# Nanobody substitutions against a Hahella cAMP-binding protein

The target was a Hahella protein described as a cAMP-binding protein-catabolite gene activator and regulatory subunit of cAMP-dependent protein kinase.

Target sequence: MFLLGEHVASVEGLLEYVNSSARSLQRLLPPSPNNIELYPGTDLFTRIPRGHLCLVRRGMLSAVMDNRVAYILQPGDVAGIEGGIKAATVSYVCEDPVELDCFSPVAFQELMKENQQLSNTWQSYVVGLMTLFSHSYGDISKEQHRPQAGFTRYKPGDVIIRQGEEADNVYTMMKGDAKVFIDEQEVGEVHEGEIFGAIAALTNAPRNATVVAGNSCTVMAVPKTQFVSLIHAHPETCFHLLENMARTINDLNRRLTGDSAAL

Starting nanobody, numbered sequentially rather than by an antibody scheme: QVQLVESGGGLVQAGGSLRLSCAASGFTFSDADMYWYRQAPGKEREWVAAIRDDSGATRYADSVKGRFTISRDNAKNTVYLQMNSLKPEDTAVYYCNVKIFPPNGPVRRYWGQGTQVTVSA

Computed backbone of the complex, before any changes:
């Protein structure tokens, strides 16, 4: 689970507790015959009856309240915990395809009765969520001045990252591409599936480059304090980040030696 | 190429046992959930059992719970369905199924050709 906004170290500890319980749920919950694929443009509970509990098997699901992304569910998280509560106004949508294992309330209760470890893990997940949101609510009374995690769409030519600004987020290119500029010179590209803006976040430095959308793109912003969770959720994207860092090191080394060679 | 090949079907008397196998190839077997379905003559295909990729967590349809056991051998890329206390209503073509979630691309579903199970009174 990814929470939006600034939070204190105690909230980060509770978030890890919840995420640990979610990873255990993903291992302990058996596959459902009511496994669905959710595509962008469709709300989960237009596809499946409200009251169902849906384990995120693969992908990222956005919990939307009042037309705003409140939090992001990752593999192991459960959508629909609010059940059939009429006053609940949570919508579940995605920017990329999501696989879900969906369970009716009756089927879910039967699974909990059949497996004590699963039942205990479920209790830990629910208690962890209650405690996490309770502490997060206590902190939210403060005005927020930092960027928050979420999905943002950019038009061609829009500035995603401006060189010299404070680095609070790491970004993943979910769809589309972008161009990278240092001192107004194009030095590279960001391709679909790549992490970018990580150098400044890892080094606690200002943004070292400007990133401009090449085509229409969708970008996921994650607070730098959640970067470890981002790495765990998207291992292939992390390899691309390492490749980009290695390429940058090689380019810097060539400039140091190429200038000496006087071509 | 993803391939699923079922085997072990046949004719068995009521109360008997049969073991189905599904040999899988063309994907990382240990990363995939595996499913058994069946289709009786004149009926829609129905889910029978499922097994989780890494933990081996299992689930069964109510009609087969306590009689059927799904298992997997990741070293052999094979999923099994042990069918005990067979009844005439278990007569169907049994299908192996997998869903593949590639890192880059759409979700894909694959079916085997099926294996016939016939339970005589």
């Amino acid at each position: 689970m990814f929470l939006l906004g600034e939070h204190v170290a105690s909230v980060e500890g509770l978030l890890e507790y919840v995420n640990s319980s979610a990873r255990s749920l993903q291992r302990l919950l058996p596959p459902s015959p009511n496994n669905i694929e959710l595509y962008p443009g469709t709300d989960l509970f237009t596809r499946i009856p409200r009251g169902h509990l849906c384990l995120v098997r693969r992908g990222m699901l956005s919990a939307v309240m009042d037309n705003r992304v409140a939090y992001i569910l990752q593999p192991g998280d459960v959508a629909g915990i609010e059940g059939g509560i009429k006053a609940a106004t949570v919508s579940y949508v995605c920017e990329d395809p999501v696989e879900l294992d969906c369970f009716s309330p009756v089927a879910f209760q039967e699974l909990m009765k059949e497996n004590q470890q699963l039942s205990n893990t479920w209790q830990s997940y629910v208690v962890g969520l209650m405690t996490l949101f309770s502490h997060s609510y206590g902190d939210i009374s403060k005005e927020q001045h930092r960027p928050q995690a979420g999905f943002t769409r950019y038009k061609p030519g829009d500035v995603i990252i401006r060189q010299g600004e404070e680095a609070d987020n790491v970004y993943t290119m979910m769809k589309g591409d972008a161009k990278v500029f240092i001192d107004e010179q194009e030095v590279g590209e960001v391709h679909e599936g790549e992490i970018f803006g990580a150098i400044a976040a890892l080094t606690n430095a200002p943004r070292n480059a400007t990133v401009v959308a090449g085509n229409s793109c969708t970008v996921m912003a994650v607070p730098k304090t959640q970067f470890v969770s981002l790495i765990h959720a998207h291992p292939e994207t992390c390899f691309h980040l390492l490749e980009n860092m290695a390429r940058t090191i090689n380019d810097l080394n060539r400039r140091l030696t190429g200038d000496s060679a006087a071509l | 190429q993803v391939q699923l090949v079922e085997s072990g079907g046949g004719l068995v008397q009521a109360g008997g046992s049969l073991r189905l196998s599904c040999a899988a190839s063309g994907f990382t077997f240990s990363d995939a959930d595996m499913y058994w379905y069946r289709q009786a003559p004149g009926k829609e295909r129905e889910w029978v059992a499922a097994i989780r990729d890494d933990s081996g967590a299992t689930r069964y349809a109510d009609s087969v719970k306590g009689r059927f056991t799904i298992s997997r051998d990741n070293a052999k890329n094979t999923v099994y369905l042990q069918m005990n206390s067979l009844k005439p209503e278990d007569t169907a073509v049994y299908y192996c199924n997998v869903k593949i979630f590639p890192p880059n691309g759409p979700v894909r579903r694959y079916w085997g050709q099926g294996t016939q199970v016939t339970v005589s009174a």

All structures and outcomes here were computed, and none was measured in an experiment.

## CDR2 and the flanks of CDR3

The first variant combined Ser55→Thr in the binder's CDR2 with Arg109→Lys in CDR3. Ser55 lay against target Arg27 and hydrogen-bonded to its backbone, while Arg109 grazed target Asn35 and Glu37. The variant was predicted to bind far more weakly than the starting design. No reliable bound structure emerged, so the loss could not be traced to either of these conservative substitutions.

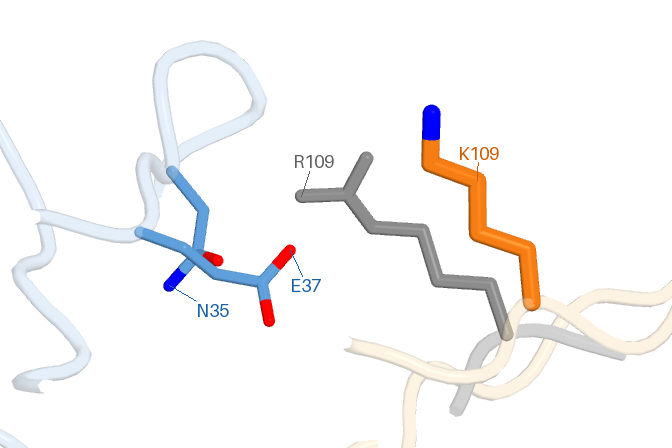
Arg109→Lys overlaid on the earlier pose, with the old side chain gray, the new one orange, and target Asn35 and Glu37 blue. Dashes in these pictures mark polar contacts in a single prediction; the text counts only contacts that most of the models share.

Ile51→Val was paired with Arg109→Pro, again on the starting design. Ile51 only brushed target Pro31, and Arg109 made its light contacts with target Asn35 and Glu37. The result was a large predicted loss, with no dependable pose. Proline restricts the backbone and may have distorted the base of CDR3, although the valine could also have contributed.

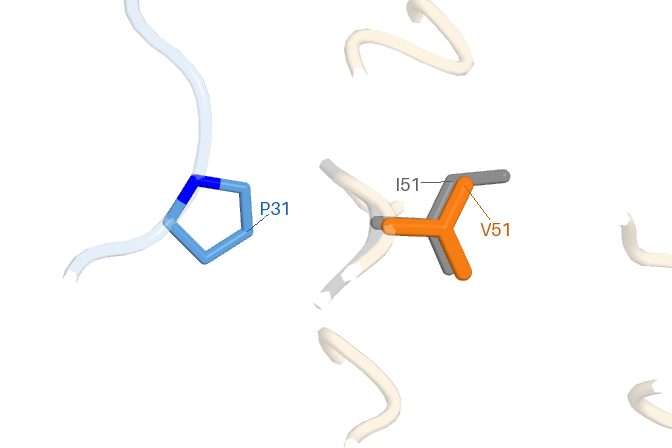
Ile51→Val beside target Pro31.

Next came Arg52→Gln with Lys99→Phe. Binder Arg52 hydrogen-bonded to the backbone of target Gln26, Leu29 and Pro30, rested against target Pro31 and Arg57, and formed a salt bridge with target Asp101. Binder Lys99 hydrogen-bonded to target Asn35. Predicted binding was much weaker, and the binder could not be placed with confidence. Giving up two charged hydrogen-bond donors at once probably cost too much of the polar network.

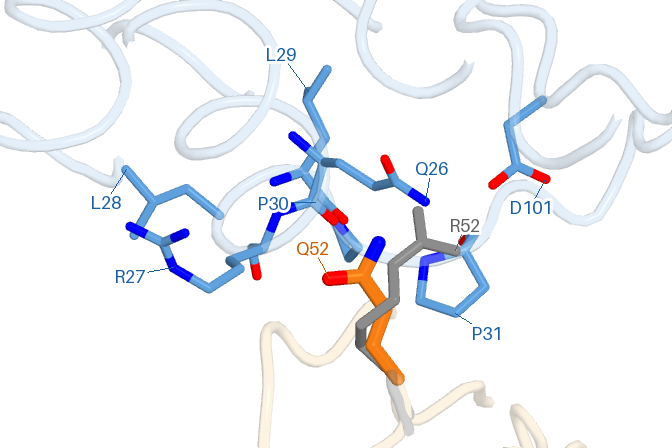
Arg52→Gln overlaid on the earlier pose, with target Gln26 through Pro31 and Asp101.

Asp53→Leu and Thr58→Ser both fell in CDR2. Asp53 formed a salt bridge with target Arg57, and Thr58 just reached target Pro30. This variant came out ahead in the prediction and became the best design so far. Leu53 made no lasting target contact, and Ser58 kept the faint one. Binder Asp33 also lost its salt bridge to target Arg57, and binder Arg52 lost its bonds to the backbone of target Leu29 and Pro30. The contacts did not explain the gain.

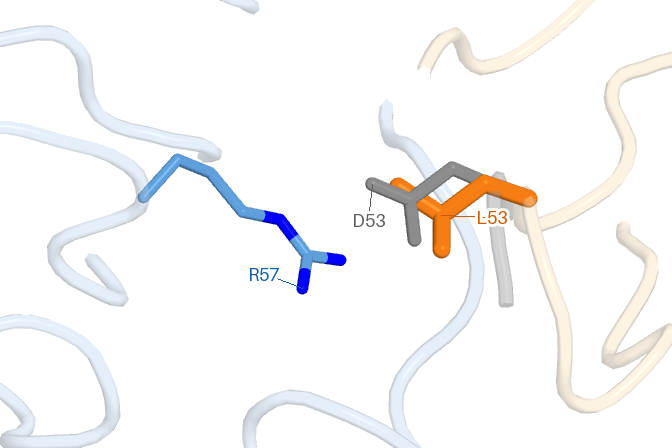
Asp53→Leu near target Arg57.

On that new background, Phe101→Tyr was combined with Asn104→Thr in CDR3. Phe101 sat against target Arg58 and Glu99, whereas Asn104 had no steady partner. The pair was predicted to weaken binding greatly and gave no trustworthy complex. Tyrosine's added hydroxyl may have been hard to accommodate, but its effect was not separated from the threonine's.

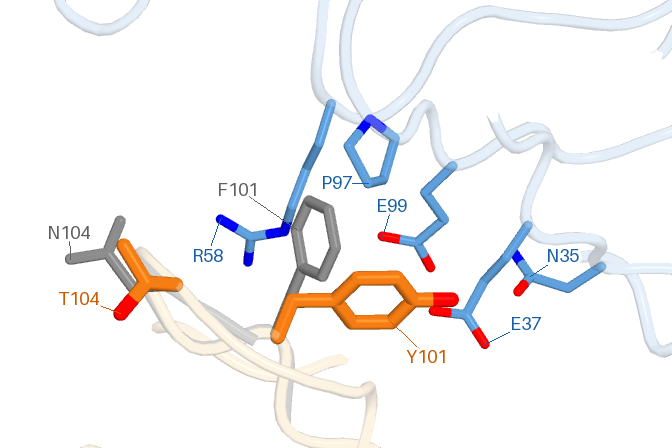
Phe101→Tyr and Asn104→Thr overlaid on the earlier pose, with target Asn35, Glu37, Arg58, Pro97 and Glu99.

## The target helix at Gln26 and Arg27

Asp54→Trp changed a single CDR2 residue that had only skimmed target Arg27. The variant was predicted to bind far more tightly and became the best design so far. Trp54 lay against target Gln26 and Arg27. Binder Asp33 regained its salt bridge with target Arg57, while binder Arg52 bonded to the backbone of target Leu29 and paired with target Asp101. The broad indole may have added useful packing, but removing the aspartate may itself have helped the neighbouring polar contacts settle.

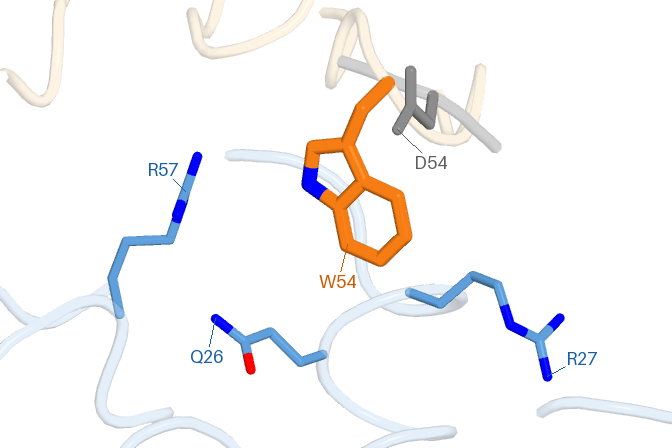
Asp54→Trp with target Gln26, Arg27 and Arg57.

## The target's strands and proline-rich loop

Val107→Pro altered a CDR3 residue that rested on target Glu99. It came out far behind the Trp54 design in the prediction. Pro107 still touched target Glu99, and binder Tyr35 gained a hydrogen bond to target Asn35, while binder Ala57 lost contact with target Leu28. These modest shifts hardly accounted for the loss. Proline, which lacks a backbone NH, may have disfavoured the loop's bound shape.

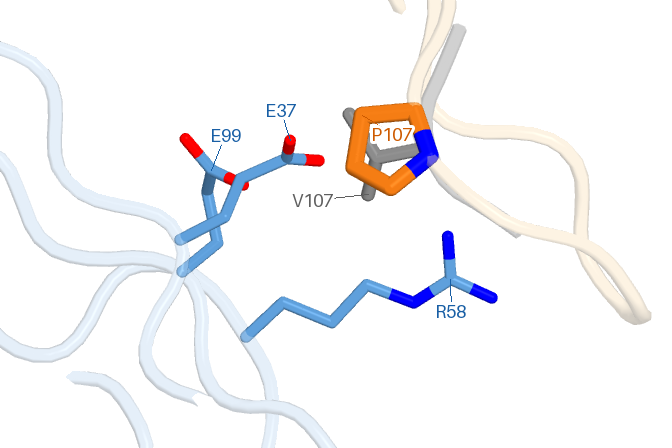
Val107→Pro with target Glu37, Arg58 and Glu99.

Ala50→Phe was tried together with Arg109→Leu. Ala50 sat against target Pro31, and Arg109 by now hydrogen-bonded to target Asn35. Predicted binding was far weaker, with no convincing pose. A phenyl ring could have crowded the target proline, and leucine's side chain cannot make the hydrogen bond, so either substitution was a plausible cause.

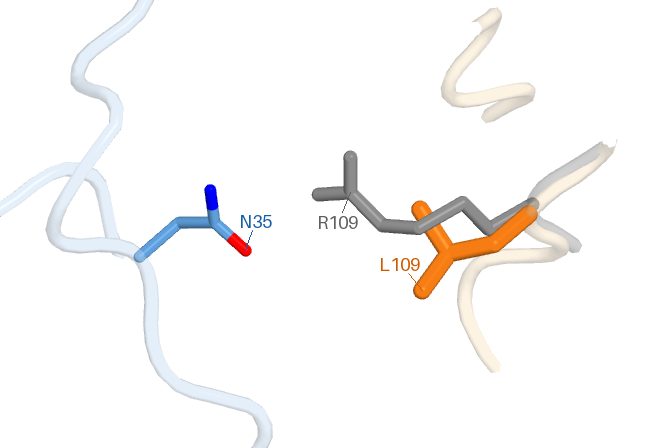
Arg109→Leu overlaid on the earlier pose beside target Asn35.

Another variant joined Ile51→Tyr to Phe101→Pro. Ile51 scarcely met target Pro31, but Phe101 now lay across target Arg57, Arg58 and Glu99. A large predicted loss followed, and the binder's placement was uncertain. Proline would remove the aromatic face and constrain CDR3, while the bulky tyrosine might disturb the packing beneath CDR2.

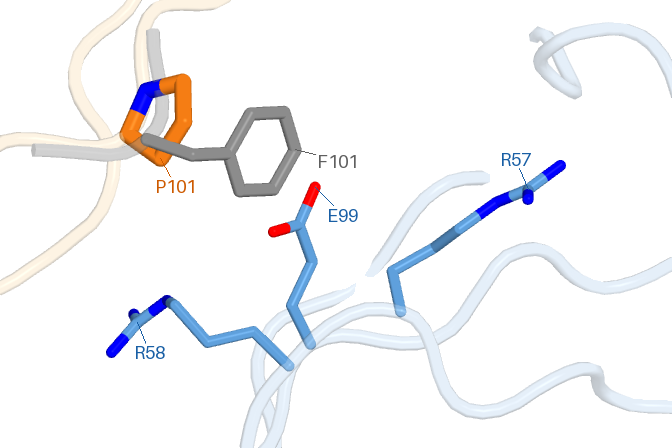
Phe101→Pro with target Arg57, Arg58 and Glu99.

Ser58→Gly was then paired with Phe101→Tyr. Ser58 lightly touched target Pro30, and Phe101 covered target Arg57, Arg58 and Glu99. The variant was predicted to bind much more weakly. Tyr101 kept the same neighbours and binder Tyr35 bonded to target Asn35, but binder Ala57 left target Leu28 and binder Arg59 left target Phe103 and Leu111. Glycine may have loosened CDR2. Both Tyr101 variants fared badly, which also cast suspicion on the hydroxyl, though neither isolated it.

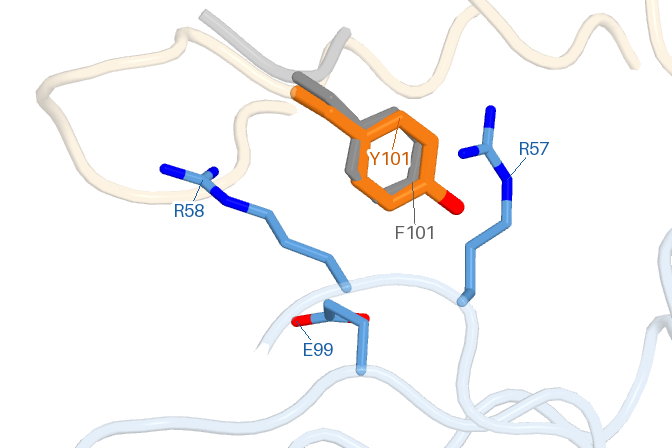
Phe101→Tyr with target Arg57, Arg58 and Glu99, the old binder overlaid on the new pose.

In CDR1, Asp33→Tyr replaced a residue that touched target Pro31 and formed a salt bridge with target Arg57, close to the like charge of target Asp101. The substitution was predicted to weaken binding sharply and left no reliable pose. Any relief from repulsion was probably outweighed by losing the salt bridge and forcing a ring into limited space.

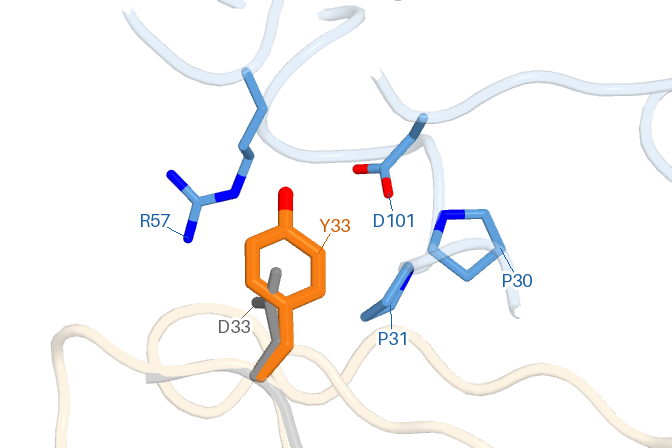
Asp33→Tyr overlaid on the earlier pose, with target Pro30, Pro31, Arg57 and Asp101.

Phe101→Asp and Pro103→Gln were made together in CDR3. Phe101 spanned target Arg57, Arg58 and Glu99, while Pro103 grazed target Arg58. The variant fell far behind in the prediction, with no well-defined complex. Aspartate might seem suited to the two arginines, but it would also face the glutamate and give up the ring's packing. Losing the proline may have made the loop more flexible as well.

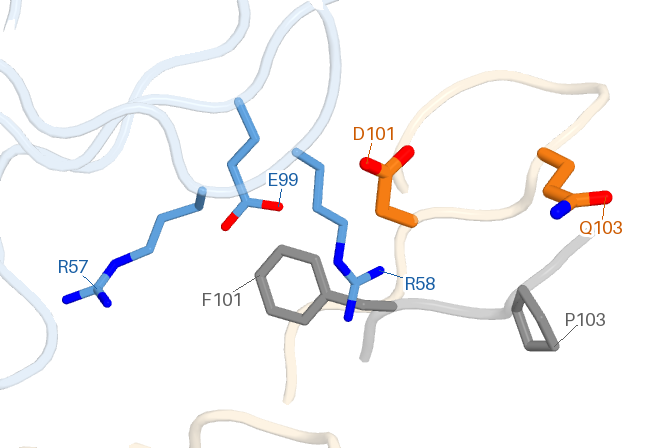
Phe101→Asp and Pro103→Gln with target Arg57, Arg58 and Glu99.

Ala50→His changed only the small binder residue facing target Pro31. Predicted binding was far weaker, and no credible pose was found. Together with the earlier phenylalanine variant, this suggested that the space beside the target loop held a methyl group but not a ring.

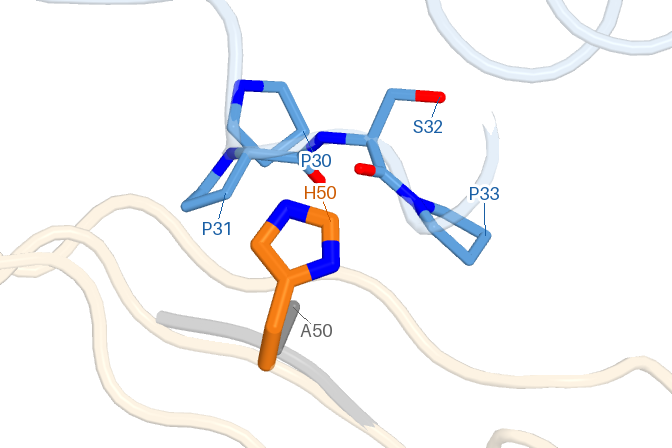
Ala50→His overlaid on the earlier pose, with target Pro30, Pro31, Ser32 and Pro33.

## Polar contacts along CDR2 and CDR3

Trp54→Ala and Arg59→Asn were made on the Trp54 design, still the best design so far. Trp54 leaned on target Gln26 and Arg27, and Arg59 on target Pro30, Phe103 and Leu111. The result was a predicted gain, and both substitutions were carried forward. Ala54 had no steady target contact, and binder Ala57 lost touch with target Leu28. Asn59 no longer reached target Phe103 or Leu111, but stayed against target Pro30 and hydrogen-bonded to the backbone of target Pro31. That bond may have offset the lost packing, although neither substitution was tested alone. The tryptophan was dispensable, at least alongside Asn59.

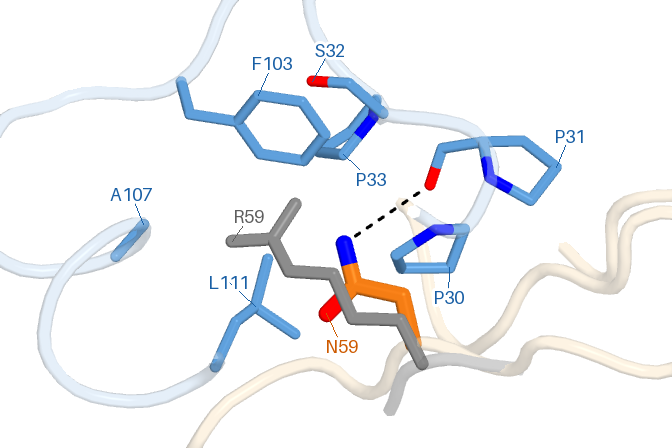
Arg59→Asn with target Pro30 through Pro33, Phe103, Ala107 and Leu111.

Arg52→Gln was then tried by itself. Arg52 bonded to the backbone of target Gln26 and Leu29, touched target Pro31 and the like-charged Arg57, and paired with target Asp101. The variant was predicted to bind far more weakly. Gln52 kept those backbone bonds and lay against target Arg27 and Pro31, but the salt bridge was gone. Binder Lys99 paired with target Asp101 instead and lost its bond to target Asn35. Target Arg57 lost both its salt bridge to binder Asp33 and its packing with binder Phe101. Arginine's charge and reach therefore seemed to organise contacts well beyond its own.

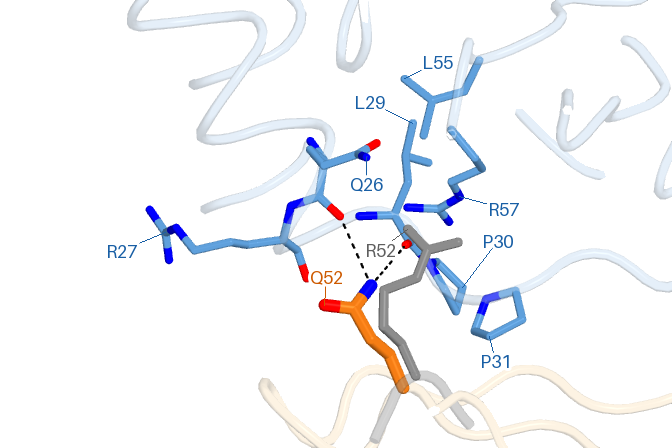
Arg52→Gln with target Gln26, Arg27, Leu29, Pro30, Pro31, Leu55 and Arg57.

Lys99→Ala was combined with Asn104→Trp. Binder Lys99 hydrogen-bonded to target Asn35 and formed a salt bridge with target Glu99, while Asn104 had no lasting contact. The pair brought a large predicted loss. Ala99 made no steady contact, and Trp104 only brushed target Arg58. Losing the lysine's polar interactions was the likelier cause, although the tryptophan could not be ruled out.

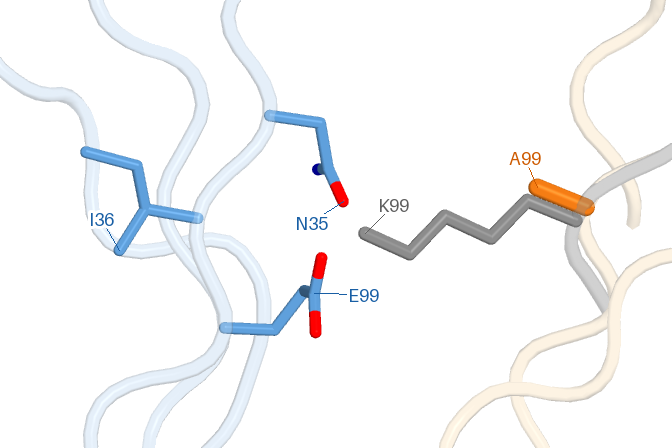
Lys99→Ala with target Asn35, Ile36 and Glu99.

## The whole interface

The best design overall carried Asp53→Leu, Asp54→Ala, Thr58→Ser and Arg59→Asn, all in CDR2. It was predicted to bind far more tightly than the starting design, with a confidently modelled interface.

Final sequence: QVQLVESGGGLVQAGGSLRLSCAASGFTFSDADMYWYRQAPGKEREWVAAIRLASGASNYADSVKGRFTISRDNAKNTVYLQMNSLKPEDTAVYYCNVKIFPPNGPVRRYWGQGTQVTVSA

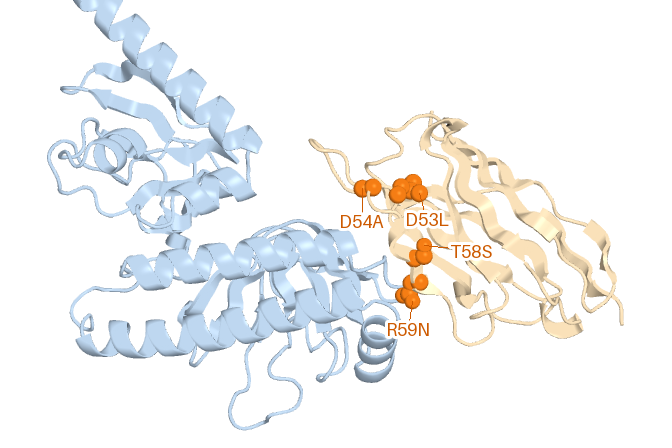
The final complex, with the target pale blue, the binder pale orange, and side chains that differ from the start as orange spheres.

The predictions favoured a close fit around target Pro30 and Pro31, with a small alanine at binder position 50. Beside it they favoured complementary charges: binder Asp33 for target Arg57, and binder Arg52 for target Asp101 and the nearby target backbone. In CDR3 they favoured Phe101 lying across target Arg57, Arg58 and Glu99, Val107 next to it, and the long hydrogen-bond donors Lys99 and Arg109 reaching target Asn35. The evidence for binder positions 99, 101 and 109 came only from paired substitutions.

The predicted gains came in CDR2, from variants that replaced the aspartates at 53 and 54 with uncharged residues or included an Asn59 able to bond to the target backbone. The predictions argued against rings at binder positions 33 and 50, new prolines in CDR3, and removing the charge at 52 or 99.